Design review of an antibody Fv against a Paenibacillus Tox-PL domain-containing protein

Target sequence, possibly a single domain of the protein: MHEKNPETIPDQNCTLCTIAGLHIPALTPYQVFEQTGYMDGPPHDSEAISAMLVTMKMSDGSYERFATLEEAERAMLQFGDNQKFCVGYASDQDVGHMVAAQKAMGGMYYYDFQNSTHAQLPTSTGYKFYVWPIYS

Starting Fv, numbered sequentially along each chain: VH: EVKLEESGAELVRPGASVTLSCAASGYTFTDSLMHWVKQPPVGGLEWIGTLHPRVGYTAYNQNFKGRATLTADKSSSTAYMELRSLTSEDSAVYYCTRRDDDEDSEYLSNALYYWGQGTSVTVSS VL: DIQMTQSPSSLSASLGGKVTITCQSSQDNSFMYGWYQHKPGKGPRLLIHYFDRLEPDIPSRFSGSGSGRDYSFSISNLEPEDTATYYCLQRYRALRTFGAGTKLELK

Backbone model:
């Protein structure tokens, strides 16, 4: 469930879960909600996500947007090994989702902290991908 | 459409402070980082710092940390840079700059697409 | 500390020719924030965002490439208007660092 009512169910909010899971030390989605006041901000609301990451001291809020997964991966692969990212994706037909990403062993690995599973990202046309590098 | 209008030229004494302004229009001021860049008469471009206008986050180049302060006034959509303890080495053109946030663009990045016209600061005795 | 090594610092080239400028980062975990042209009396102009994405109104004779820490910028079919100083920009965490610049003169 993507943030239709994040105040009621923080551990059902993909953005809160991803930020919480990437934070060092790890936090709960409720703790991220308490610190940021995040009430509205679906995964495609890049400015809200940037503000949350800045508040959590995990990023300066900068992000890149890509028209395809291939372009996003090529960009992330330019970073060194173990670099972590928040990756959001959305389309006109899909309000979107957010996952954690990490470069390791020359490839990109995705984890969905909301659903506690490895993720596969869409390759269909119409999606945009939002990539926030995360401080280590 | 997007405009960054910087304040006028400054002639100042060594040891003084100066505050430069950058009035933004044509976009939602709080939606984008604002950067400041120095162009000395000799040498190349140098990043000074970055401000997130919504949350007030700042980051500074170590060469300016402690002497530069970035602020913003959200009600006037204006970014400010105060530079203190000026020396002749601070004589330069100073730019405010930001990325392109056009959602209809095929390409989006944090590259510095929009630039102000520059403010000349001359430090002399 | 981050260091950007931009080479060469200056060059002279003939009209219609080709030049290549390089930037090398001292750091992994960095992101290229483009290639810029700067002419006296004007503000800097973004030519290529990222490391290889040509801005819409920039002629296709400009190009960028790279991987890892090594990035290249080329201008082919050189024209008199290409006389300028060129910079790369890199981000590492919260830090942004310009290369030292390459002054290009056409004969």
């Amino acid at each position: 469930m993507h943030e239709k009512n994040p105040e009621t169910i923080p551990d059902q909010n993909c953005t809160l879960c991803t930020i919480a899971g990437l934070h060092i030390p790890a936090l709960t989605p409720y703790q991220v909600f308490e610190q940021t006041g995040y009430m509205d901000g679906p995964p495609h609301d890049s400015e809200a996500i940037s503000a949350m990451l800045v508040t959590m001291k995990m990023s300066d809020g900068s992000y890149e947007r890509f028209a395809t997964l291939e372009e996003a991966e090529r960009a992330m692969l330019q970073f060194g090994d173990n670099q972590k990212f928040c990756v959001g994706y959305a389309s006109d037909q899909d309000v979107g989702h957010m996952v954690a990403a990490q470069k390791a062993m020359g490839g990109m690995y995705y984890y969905d902290f909301q659903n506690s599973t490895h993720a596969q990202l869409p390759t269909s046309t119409g999606y945009k991908f939002y990539v926030w590098p995360i401080y280590s | 459409e997007v405009k960054l209008e910087e304040s006028g030229a400054e002639l100042v004494r060594p040891g003084a402070s100066v505050t430069l302004s950058c009035a933004a229009s044509g976009y939602t001021f709080t939606d984008s980082l604002m950067h400041w860049v120095k162009q000395p008469p000799v040498g190349g471009l140098e990043w000074i710092g970055t401000l997130h206008p919504r949350v007030g986050y700042t980051a500074y180049n170590q060469n300016f940390k402690g002497r530069a302060t970035l602020t913003a006034d959200k009600s006037s959509s204006t970014a400010y840079m105060e530079l203190r303890s000026l020396t002749s080495e601070d004589s330069a053109v100073y730019y405010c700059t930001r990325r392109d946030d056009d959602e209809d663009s095929e390409y989006l990045s944090n590259a510095l697409y929009y630039w102000g016209q520059g403010t000349s600061v001359t430090v002399s005795s | 500390d981050i260091q950007m090594t931009q080479s060469p610092s200056s060059l002279s080239a003939s009209l219609g020719g080709k030049v290549t400028i390089t930037c090398q980062s001292s750091q992994d975990n960095s992101f290229m924030y483009g290639w810029y042209q700067h002419k006296p009396g004007k503000g800097p102009r973004l030519l290529i965002h990222y490391f290889d994405r040509l801005e819409p109104d920039i002629p296709s004779r400009f190009s960028g490439s790279g991987s890892g820490r090594d990035y290249s910028f080329s201008i082919s079919n050189l024209e008199p208007e290409d006389t300028a100083t060129y910079y790369c920009l890199q981000r590492y965490r919260a830090l942004r660092t310009f290369g030292a610049g390459t002054k290009l003169e056409l004969k």

All structures and binding effects here are computed estimates that only experiments could confirm.

Mutant 1. Heavy Glu103 changes to Pro and heavy Ser109 to Glu, both in CDR-H3. Glu103 forms a salt bridge with target Arg65 and backbone hydrogen bonds to target Arg65 and Lys128, while Ser109 grazes target Glu64. Relative to the starting design, the first template, this mutant is predicted to bind far worse and is dropped. No reliable binding geometry emerges. Proline removes a charge and a backbone NH, and the new glutamate may repel Glu64.

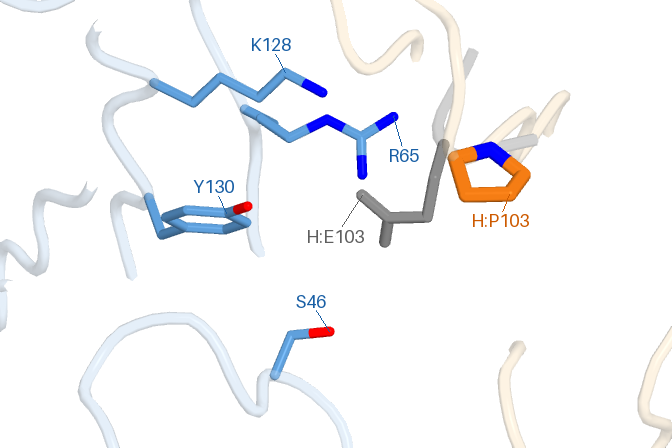
Heavy Glu103 to Pro, with the old side chain gray, the new one orange, and target Ser46, Arg65, Lys128 and Tyr130 blue. These views use one predicted model apiece and draw its polar contacts as dashes; the discussion ignores those that don't recur across predictions.

Mutant 2. Heavy Arg54 changes to Thr, light Ser30 to Glu and light Arg93 to Ile. Arg54 (CDR-H2) skims target Glu47, Ala48 and Ala51, Ser30 (CDR-L1) skims target Gln78 and Phe79, and Arg93 (CDR-L3) rests against target Tyr135. Once these changes are introduced, the predicted interaction weakens sharply, and the template stays. The model cannot place the Fv with confidence. Every change makes it more negative, which may suit this rather acidic surface poorly.

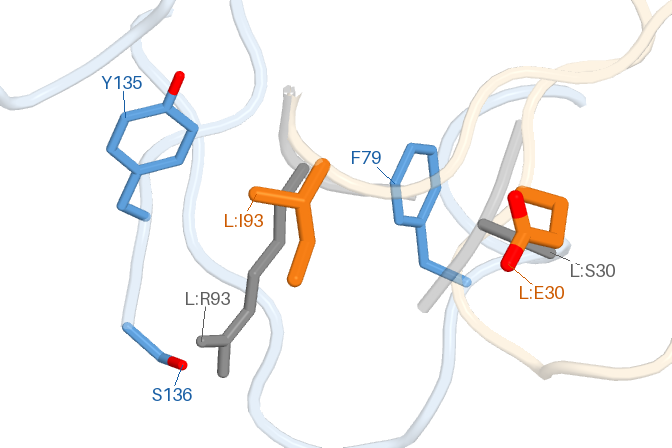
Light Arg93 to Ile and light Ser30 to Glu, with target Phe79, Tyr135 and Ser136.

Mutant 3. Heavy Ser105 changes to Phe and light Arg91 to Val. The backbone of Ser105 (CDR-H3) hydrogen-bonds to target Arg65, while Arg91 (CDR-L3) pairs with target Asp60 and hydrogen-bonds to target Ser62. Predicted affinity falls steeply, so neither change is kept. The docking is uncertain, but valine cannot supply arginine's polar bonds, and phenylalanine may crowd the heavy loop.

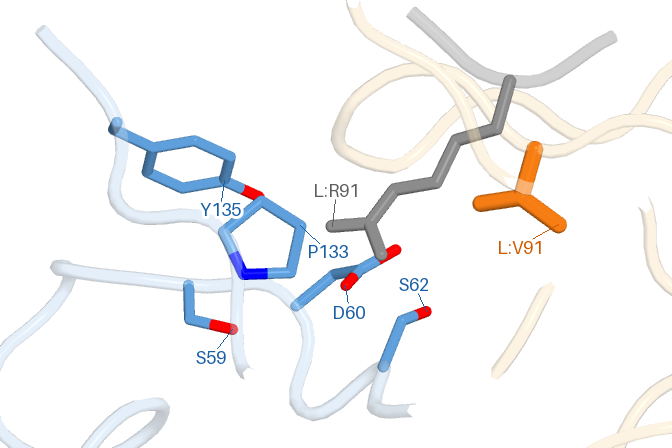
Light Arg91 to Val, with target Ser59, Asp60, Ser62, Pro133 and Tyr135.

Mutant 4. Heavy Ser105, the backbone partner of target Arg65, changes to Asp, and heavy Ser109, beside target Glu64, to Ala. Compared with the template, this mutant is expected to bind much worse and is discarded. No dependable complex is modelled. Although an acid near Arg65 looks attractive, these serines may matter more for the shape of CDR-H3.

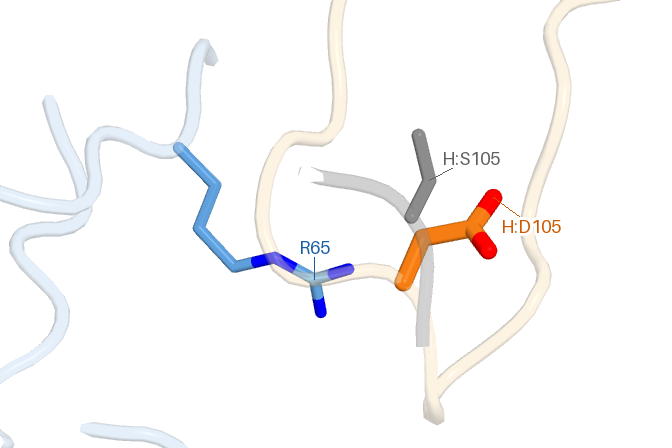
Heavy Ser105 to Asp, with target Arg65.

Mutant 5. Heavy Thr30 changes to Val and light Ser30 to Lys. Thr30 (CDR-H1) has no consistent target contact, and Ser30 only brushes target Gln78 and Phe79. With both in place, the computed interaction becomes far weaker, and the template is retained. The Fv finds no convincing position, and such marginal contacts do not explain the loss.

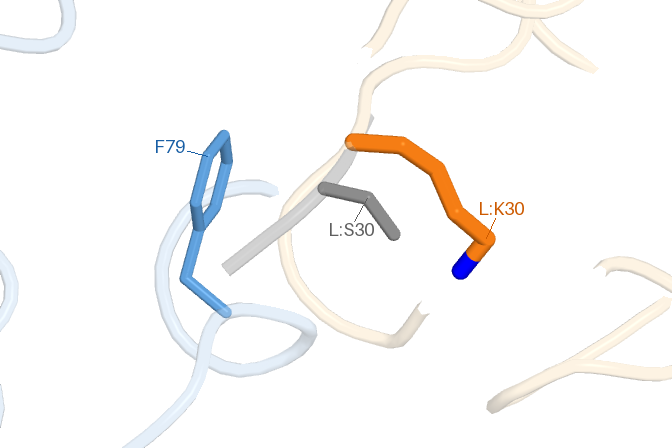
Light Ser30 to Lys, with target Phe79.

Mutant 6. Light Ser30, next to target Gln78 and Phe79, changes to Tyr, and light Arg53 to Ile. Arg53 (CDR-L2) lies close to the like charge of target Arg74. Expected affinity drops greatly, and the mutant is set aside. Its placement is unresolved, and any relief of repulsion does not show. Acidic, basic and aromatic replacements for Ser30 have now fared alike, hinting at a need for small size, though none comes alone.

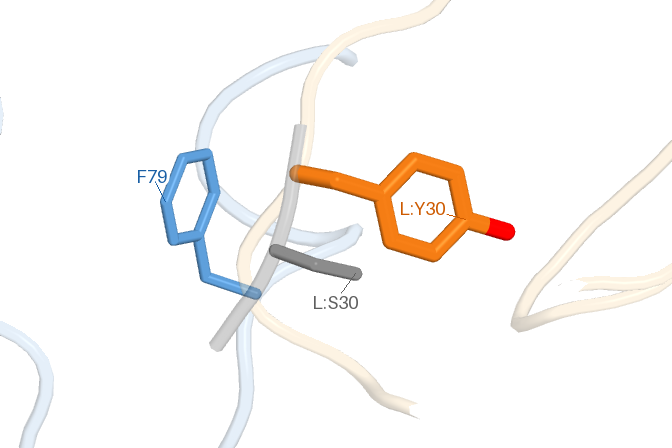
Light Ser30 to Tyr, with target Phe79.

Mutant 7. Heavy Asp31 changes to Tyr, heavy Asn110 to Asp and light Tyr33 to Asn. Asp31 (CDR-H1) sits against target Glu47, acid beside acid. Asn110 (CDR-H3) touches target Ser62 and hydrogen-bonds to the target Tyr63 backbone, while Tyr33 (CDR-L1) grazes target Ser62 and Glu64. Relative to the template, this mutant is predicted to bind about the same and is not adopted. Tyr31 meets Glu47 without repulsion, Asp110 trades the Tyr63 bond for one to Ser62, and Asn33 has no lasting contact. Gains and losses may cancel.

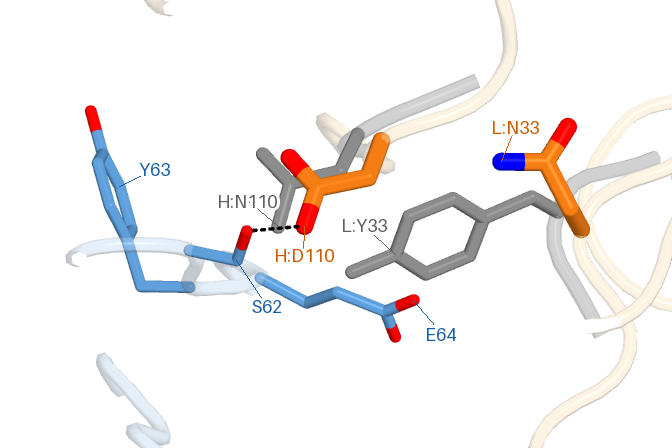
Heavy Asn110 to Asp and light Tyr33 to Asn, with target Ser62, Tyr63 and Glu64.

Mutant 8. Heavy Asp31, facing target Glu47, again changes to Tyr, and heavy Tyr57 changes to Val. Tyr57 (CDR-H2) lies against target Val54 and Asp60 and hydrogen-bonds to target Tyr135. Once these changes are made, the predicted interaction strengthens, and this becomes the template. Tyr31 contacts Glu47, heavy Asp101 no longer crowds that acid, and Val57 keeps only the hydrophobic contact with Val54. Reduced repulsion plausibly helps, but Tyr31 also appears in the neutral mutant 7, so neither change can take sole credit.

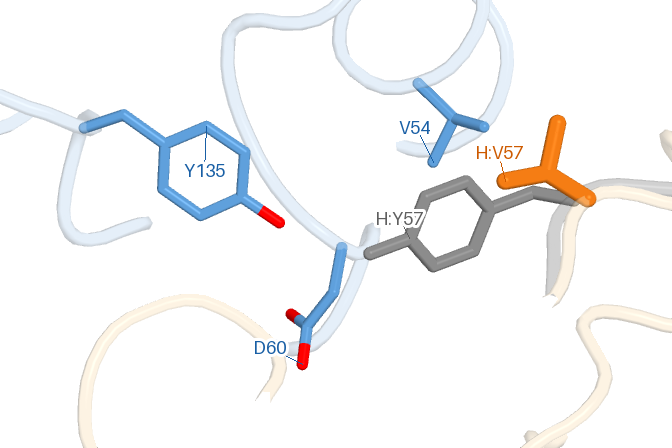
Heavy Tyr57 to Val, with target Val54, Asp60 and Tyr135.

Mutant 9. In CDR-H1, heavy Ser32 changes to Gly and heavy Leu33 to Met. Ser32 makes no regular target contact, and Leu33 leans on target Ser62. Predicted affinity increases, and both changes enter the template. The Gly32 backbone hydrogen-bonds to target Glu47, while Met33 only skims target Asp60 and Ser62. Heavy Arg99 leaves target Tyr63 and regains the Glu47 salt bridge seen at the start, and light Tyr33 bonds to target Glu64. Glycine may let the loop settle closer to Glu47, though its effect is not isolated.

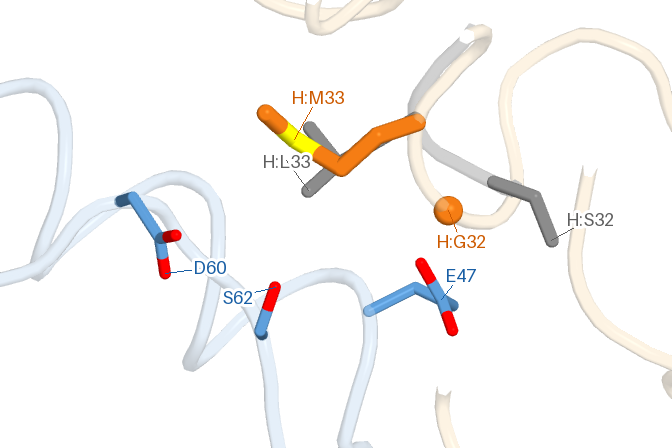
Heavy Leu33 to Met and heavy Ser32 to Gly, with target Glu47, Asp60 and Ser62.

Mutant 10. Heavy Asn110 changes to Val and light Asn29 to Ile. Asn110 now hydrogen-bonds to target Glu64 and the target Tyr63 backbone, and Asn29 (CDR-L1) to the target Gly80 backbone. Against the template, this mutant is expected to bind far worse and is dropped. No trustworthy arrangement is found. Hydrophobic side chains cannot replace these amides' hydrogen bonds, which likely help position both loops.

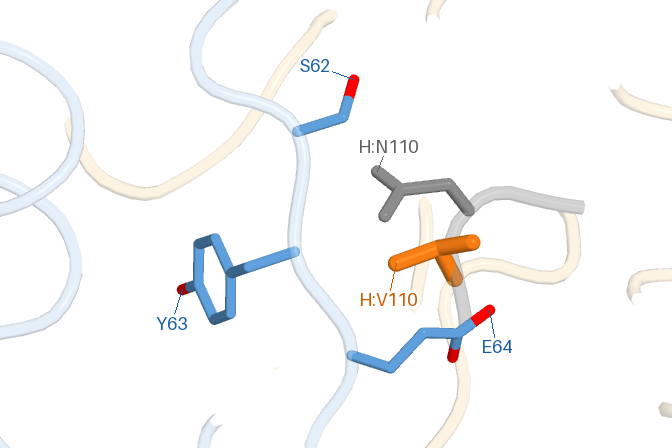
Heavy Asn110 to Val, with target Ser62, Tyr63 and Glu64.

Mutant 11. Heavy Leu108 changes to Ser and light Ser30 to Arg. Leu108 (CDR-H3) nestles against target Tyr63 and Arg65 and pairs its backbone with that of Arg65, while Ser30 brushes target Gln78 and Phe79. With these changes, the modelled interaction weakens greatly, and the template stands. Ser108 keeps the Arg65 contacts but loses Tyr63. Arg30 bonds to the Gln78 backbone, while light Phe31 loses touch with Gln78. The lost packing may outweigh the added hydrogen bonding.

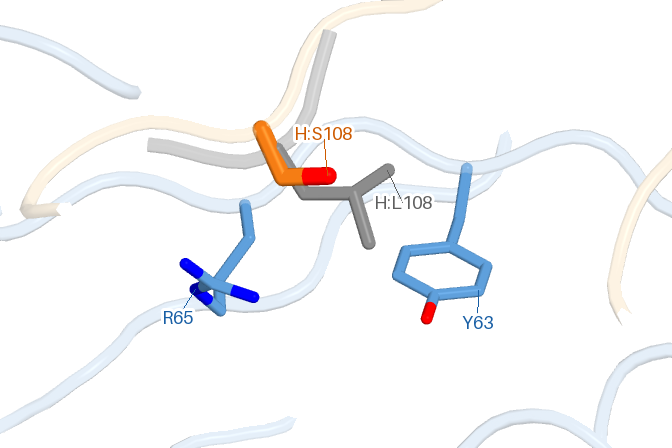
Heavy Leu108 to Ser, with target Tyr63 and Arg65.

Mutant 12. Heavy Leu108 changes to Met, heavy Ser109 to Lys and light Asp52 to Glu. Leu108 holds target Tyr63 and Arg65, Ser109 grazes target Glu64, and Asp52 (CDR-L2) forms a salt bridge with target Arg74. Computed affinity decreases sharply, so nothing is carried forward. Glu52 preserves the bridge, but Met108 retains only Tyr63 and Lys109 finds no stable partner. Heavy Asn110 and light Tyr33 also lose hydrogen bonds to Glu64, suggesting a poorer fit along the target strand.

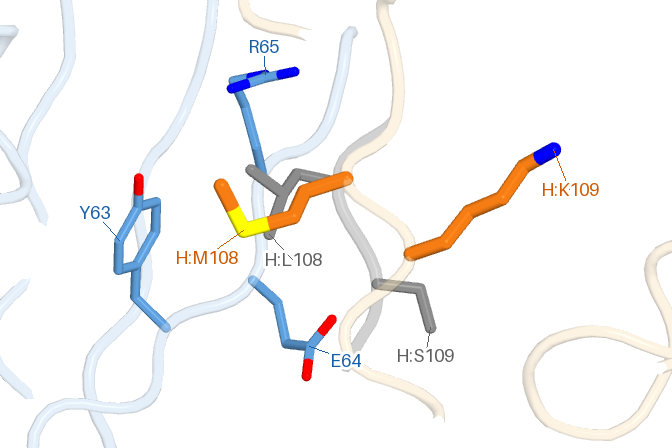
Heavy Leu108 to Met and heavy Ser109 to Lys, with target Tyr63, Glu64 and Arg65.

Mutant 13. Heavy Val57, which touches target Val54, changes to Met, and heavy Arg99 (CDR-H3), the salt-bridge partner of target Glu47, changes to Val. Relative to the template, this mutant is predicted to bind much worse and is discarded. The Fv shifts on the target: Met57 loses Val54, Val99 just reaches target Arg65, and heavy Tyr31 and Gly32 leave Glu47. Arg99 may anchor this side of the interface.

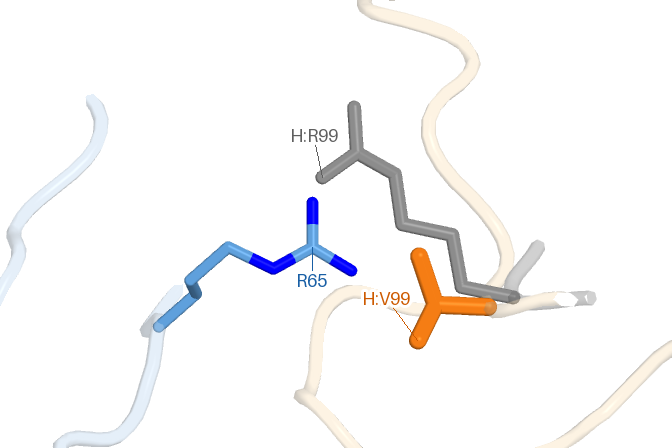
Heavy Arg99 to Val, with target Arg65 and the old binder laid onto the new pose.

Mutant 14. Heavy Val55 changes to Ile, heavy Asn110 to Trp and light Met32 to Leu. Val55 (CDR-H2) contacts target Ala51 and Val54, Asn110 bonds to target Tyr63 and Glu64, and Met32 (CDR-L1) skims target Gln78. Once these are introduced, the predicted interaction becomes far weaker, and the template is unchanged. Ile55 adds target Ser50, and Leu32 loses contact. Trp110 spreads over target Gly61 to Tyr63 but gives up the side-chain bond to Glu64. Since Asp is tolerated in mutant 7, position 110 may prefer a small polar residue.

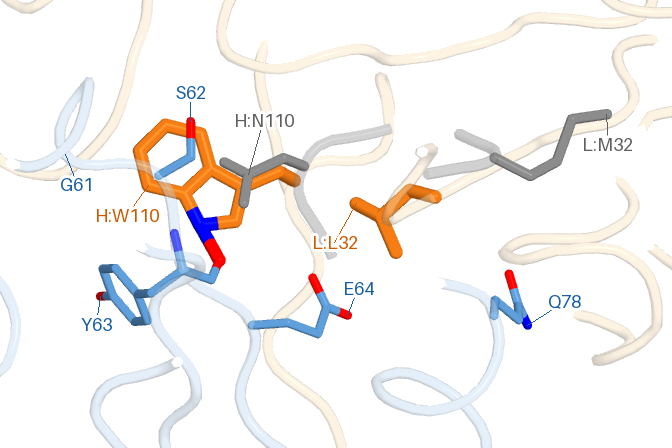
Heavy Asn110 to Trp and light Met32 to Leu, with target Gly61, Ser62, Tyr63, Glu64 and Gln78.

Mutant 15. Heavy Val57, against target Val54, changes to Pro, and heavy Arg99, paired with target Glu47, to Leu. Expected affinity falls steeply, and the mutant is set aside. Neither new residue holds a target contact, and a new salt bridge from heavy Asp101 to target Arg65 does not compensate. As in mutant 13, the Glu47 bridge and the Val54 contact vanish together, so either loss could be responsible.

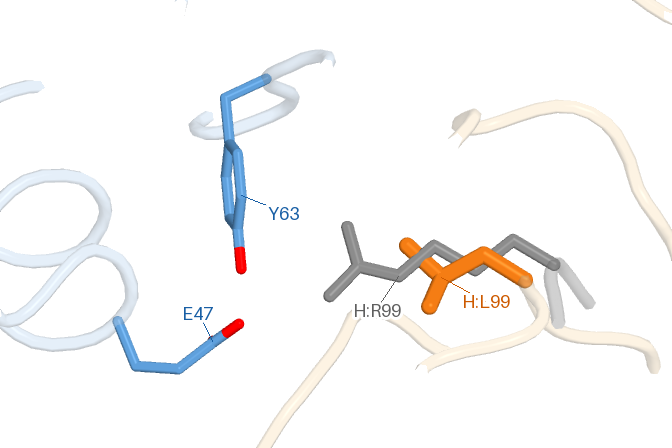
Heavy Arg99 to Leu, with target Glu47 and Tyr63.

Mutant 16. Heavy Pro53 changes to Ile, heavy Glu103 to Asp and light Arg93 to Lys. Pro53 (CDR-H2) has no persistent target contact, Glu103 now only grazes target Arg65, and Arg93 rests against target Tyr135. Compared with the template, this mutant is predicted to bind better, and all three changes are kept. Ile53 stays out of contact, Asp103 skims target Arg65 and Lys128, and Lys93 retains Tyr135. Heavy His52 gains target Val54 and heavy Arg99 regains target Tyr63. Subtle loop adjustments with charges preserved may explain the gain, though no single change can be credited.

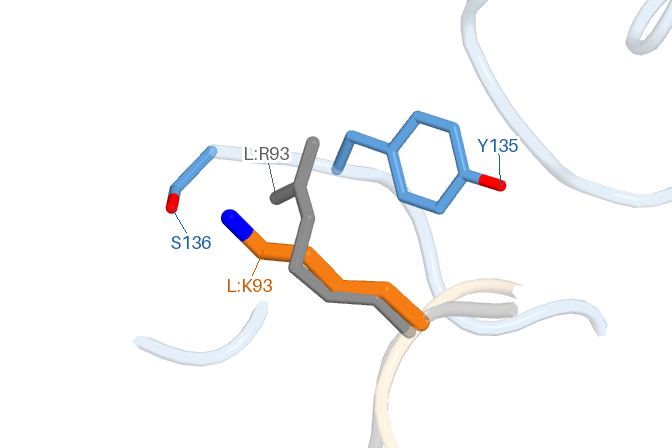
Light Arg93 to Lys, with target Tyr135 and Ser136.

Mutant 16 is the best design overall, with a confidently modelled interface and far better predicted binding than the start. It combines heavy Tyr31, Gly32, Met33, Ile53, Val57 and Asp103 with light Lys93.

Final sequence: VH: EVKLEESGAELVRPGASVTLSCAASGYTFTYGMMHWVKQPPVGGLEWIGTLHIRVGVTAYNQNFKGRATLTADKSSSTAYMELRSLTSEDSAVYYCTRRDDDDDSEYLSNALYYWGQGTSVTVSS VL: DIQMTQSPSSLSASLGGKVTITCQSSQDNSFMYGWYQHKPGKGPRLLIHYFDRLEPDIPSRFSGSGSGRDYSFSISNLEPEDTATYYCLQRYKALRTFGAGTKLELK

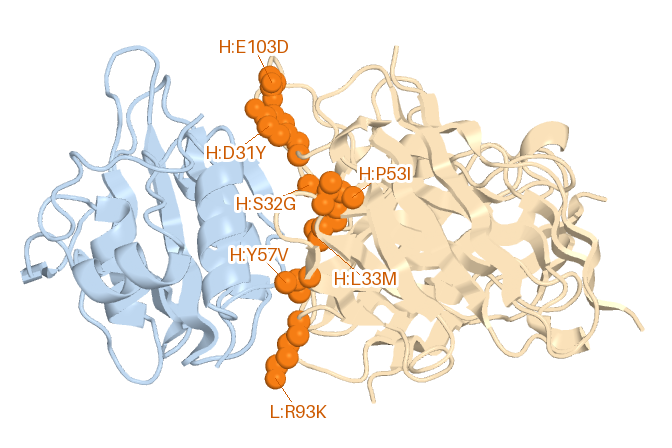
The final complex, with the target pale blue, the binder pale orange, and side chains that differ from the start as orange spheres.

Because changes always come in groups, individual preferences remain inferences. At target Glu47, the predictions favor a positive partner, heavy Arg99, with neutral heavy Tyr31 and the backbone of heavy Gly32 alongside. On the same helix, target Ala51 and Val54 suit compact hydrophobic residues such as heavy Val55 and Val57. Along target Tyr63 to Arg65, the favored CDR-H3 has leucine at 108 for packing and backbone pairing, a small polar residue at 110, and serines at 105 and 109.

On the light chain, the predictions favor Arg91 and Arg96 near target Asp60 and Ser62, a long basic residue at 93 against target Tyr135, and an acid at 52 for target Arg74. The best design also keeps light Asn29 bonded to target Gly80, Phe31 against target Ala75 and Phe79, and Tyr33 bonded to target Glu64. The predictions argue against placing acids beside target Glu47, enlarging light Ser30, and replacing salt-bridging or hydrogen-bonding side chains with hydrophobic ones at heavy 99 and 110 or light 29 and 91.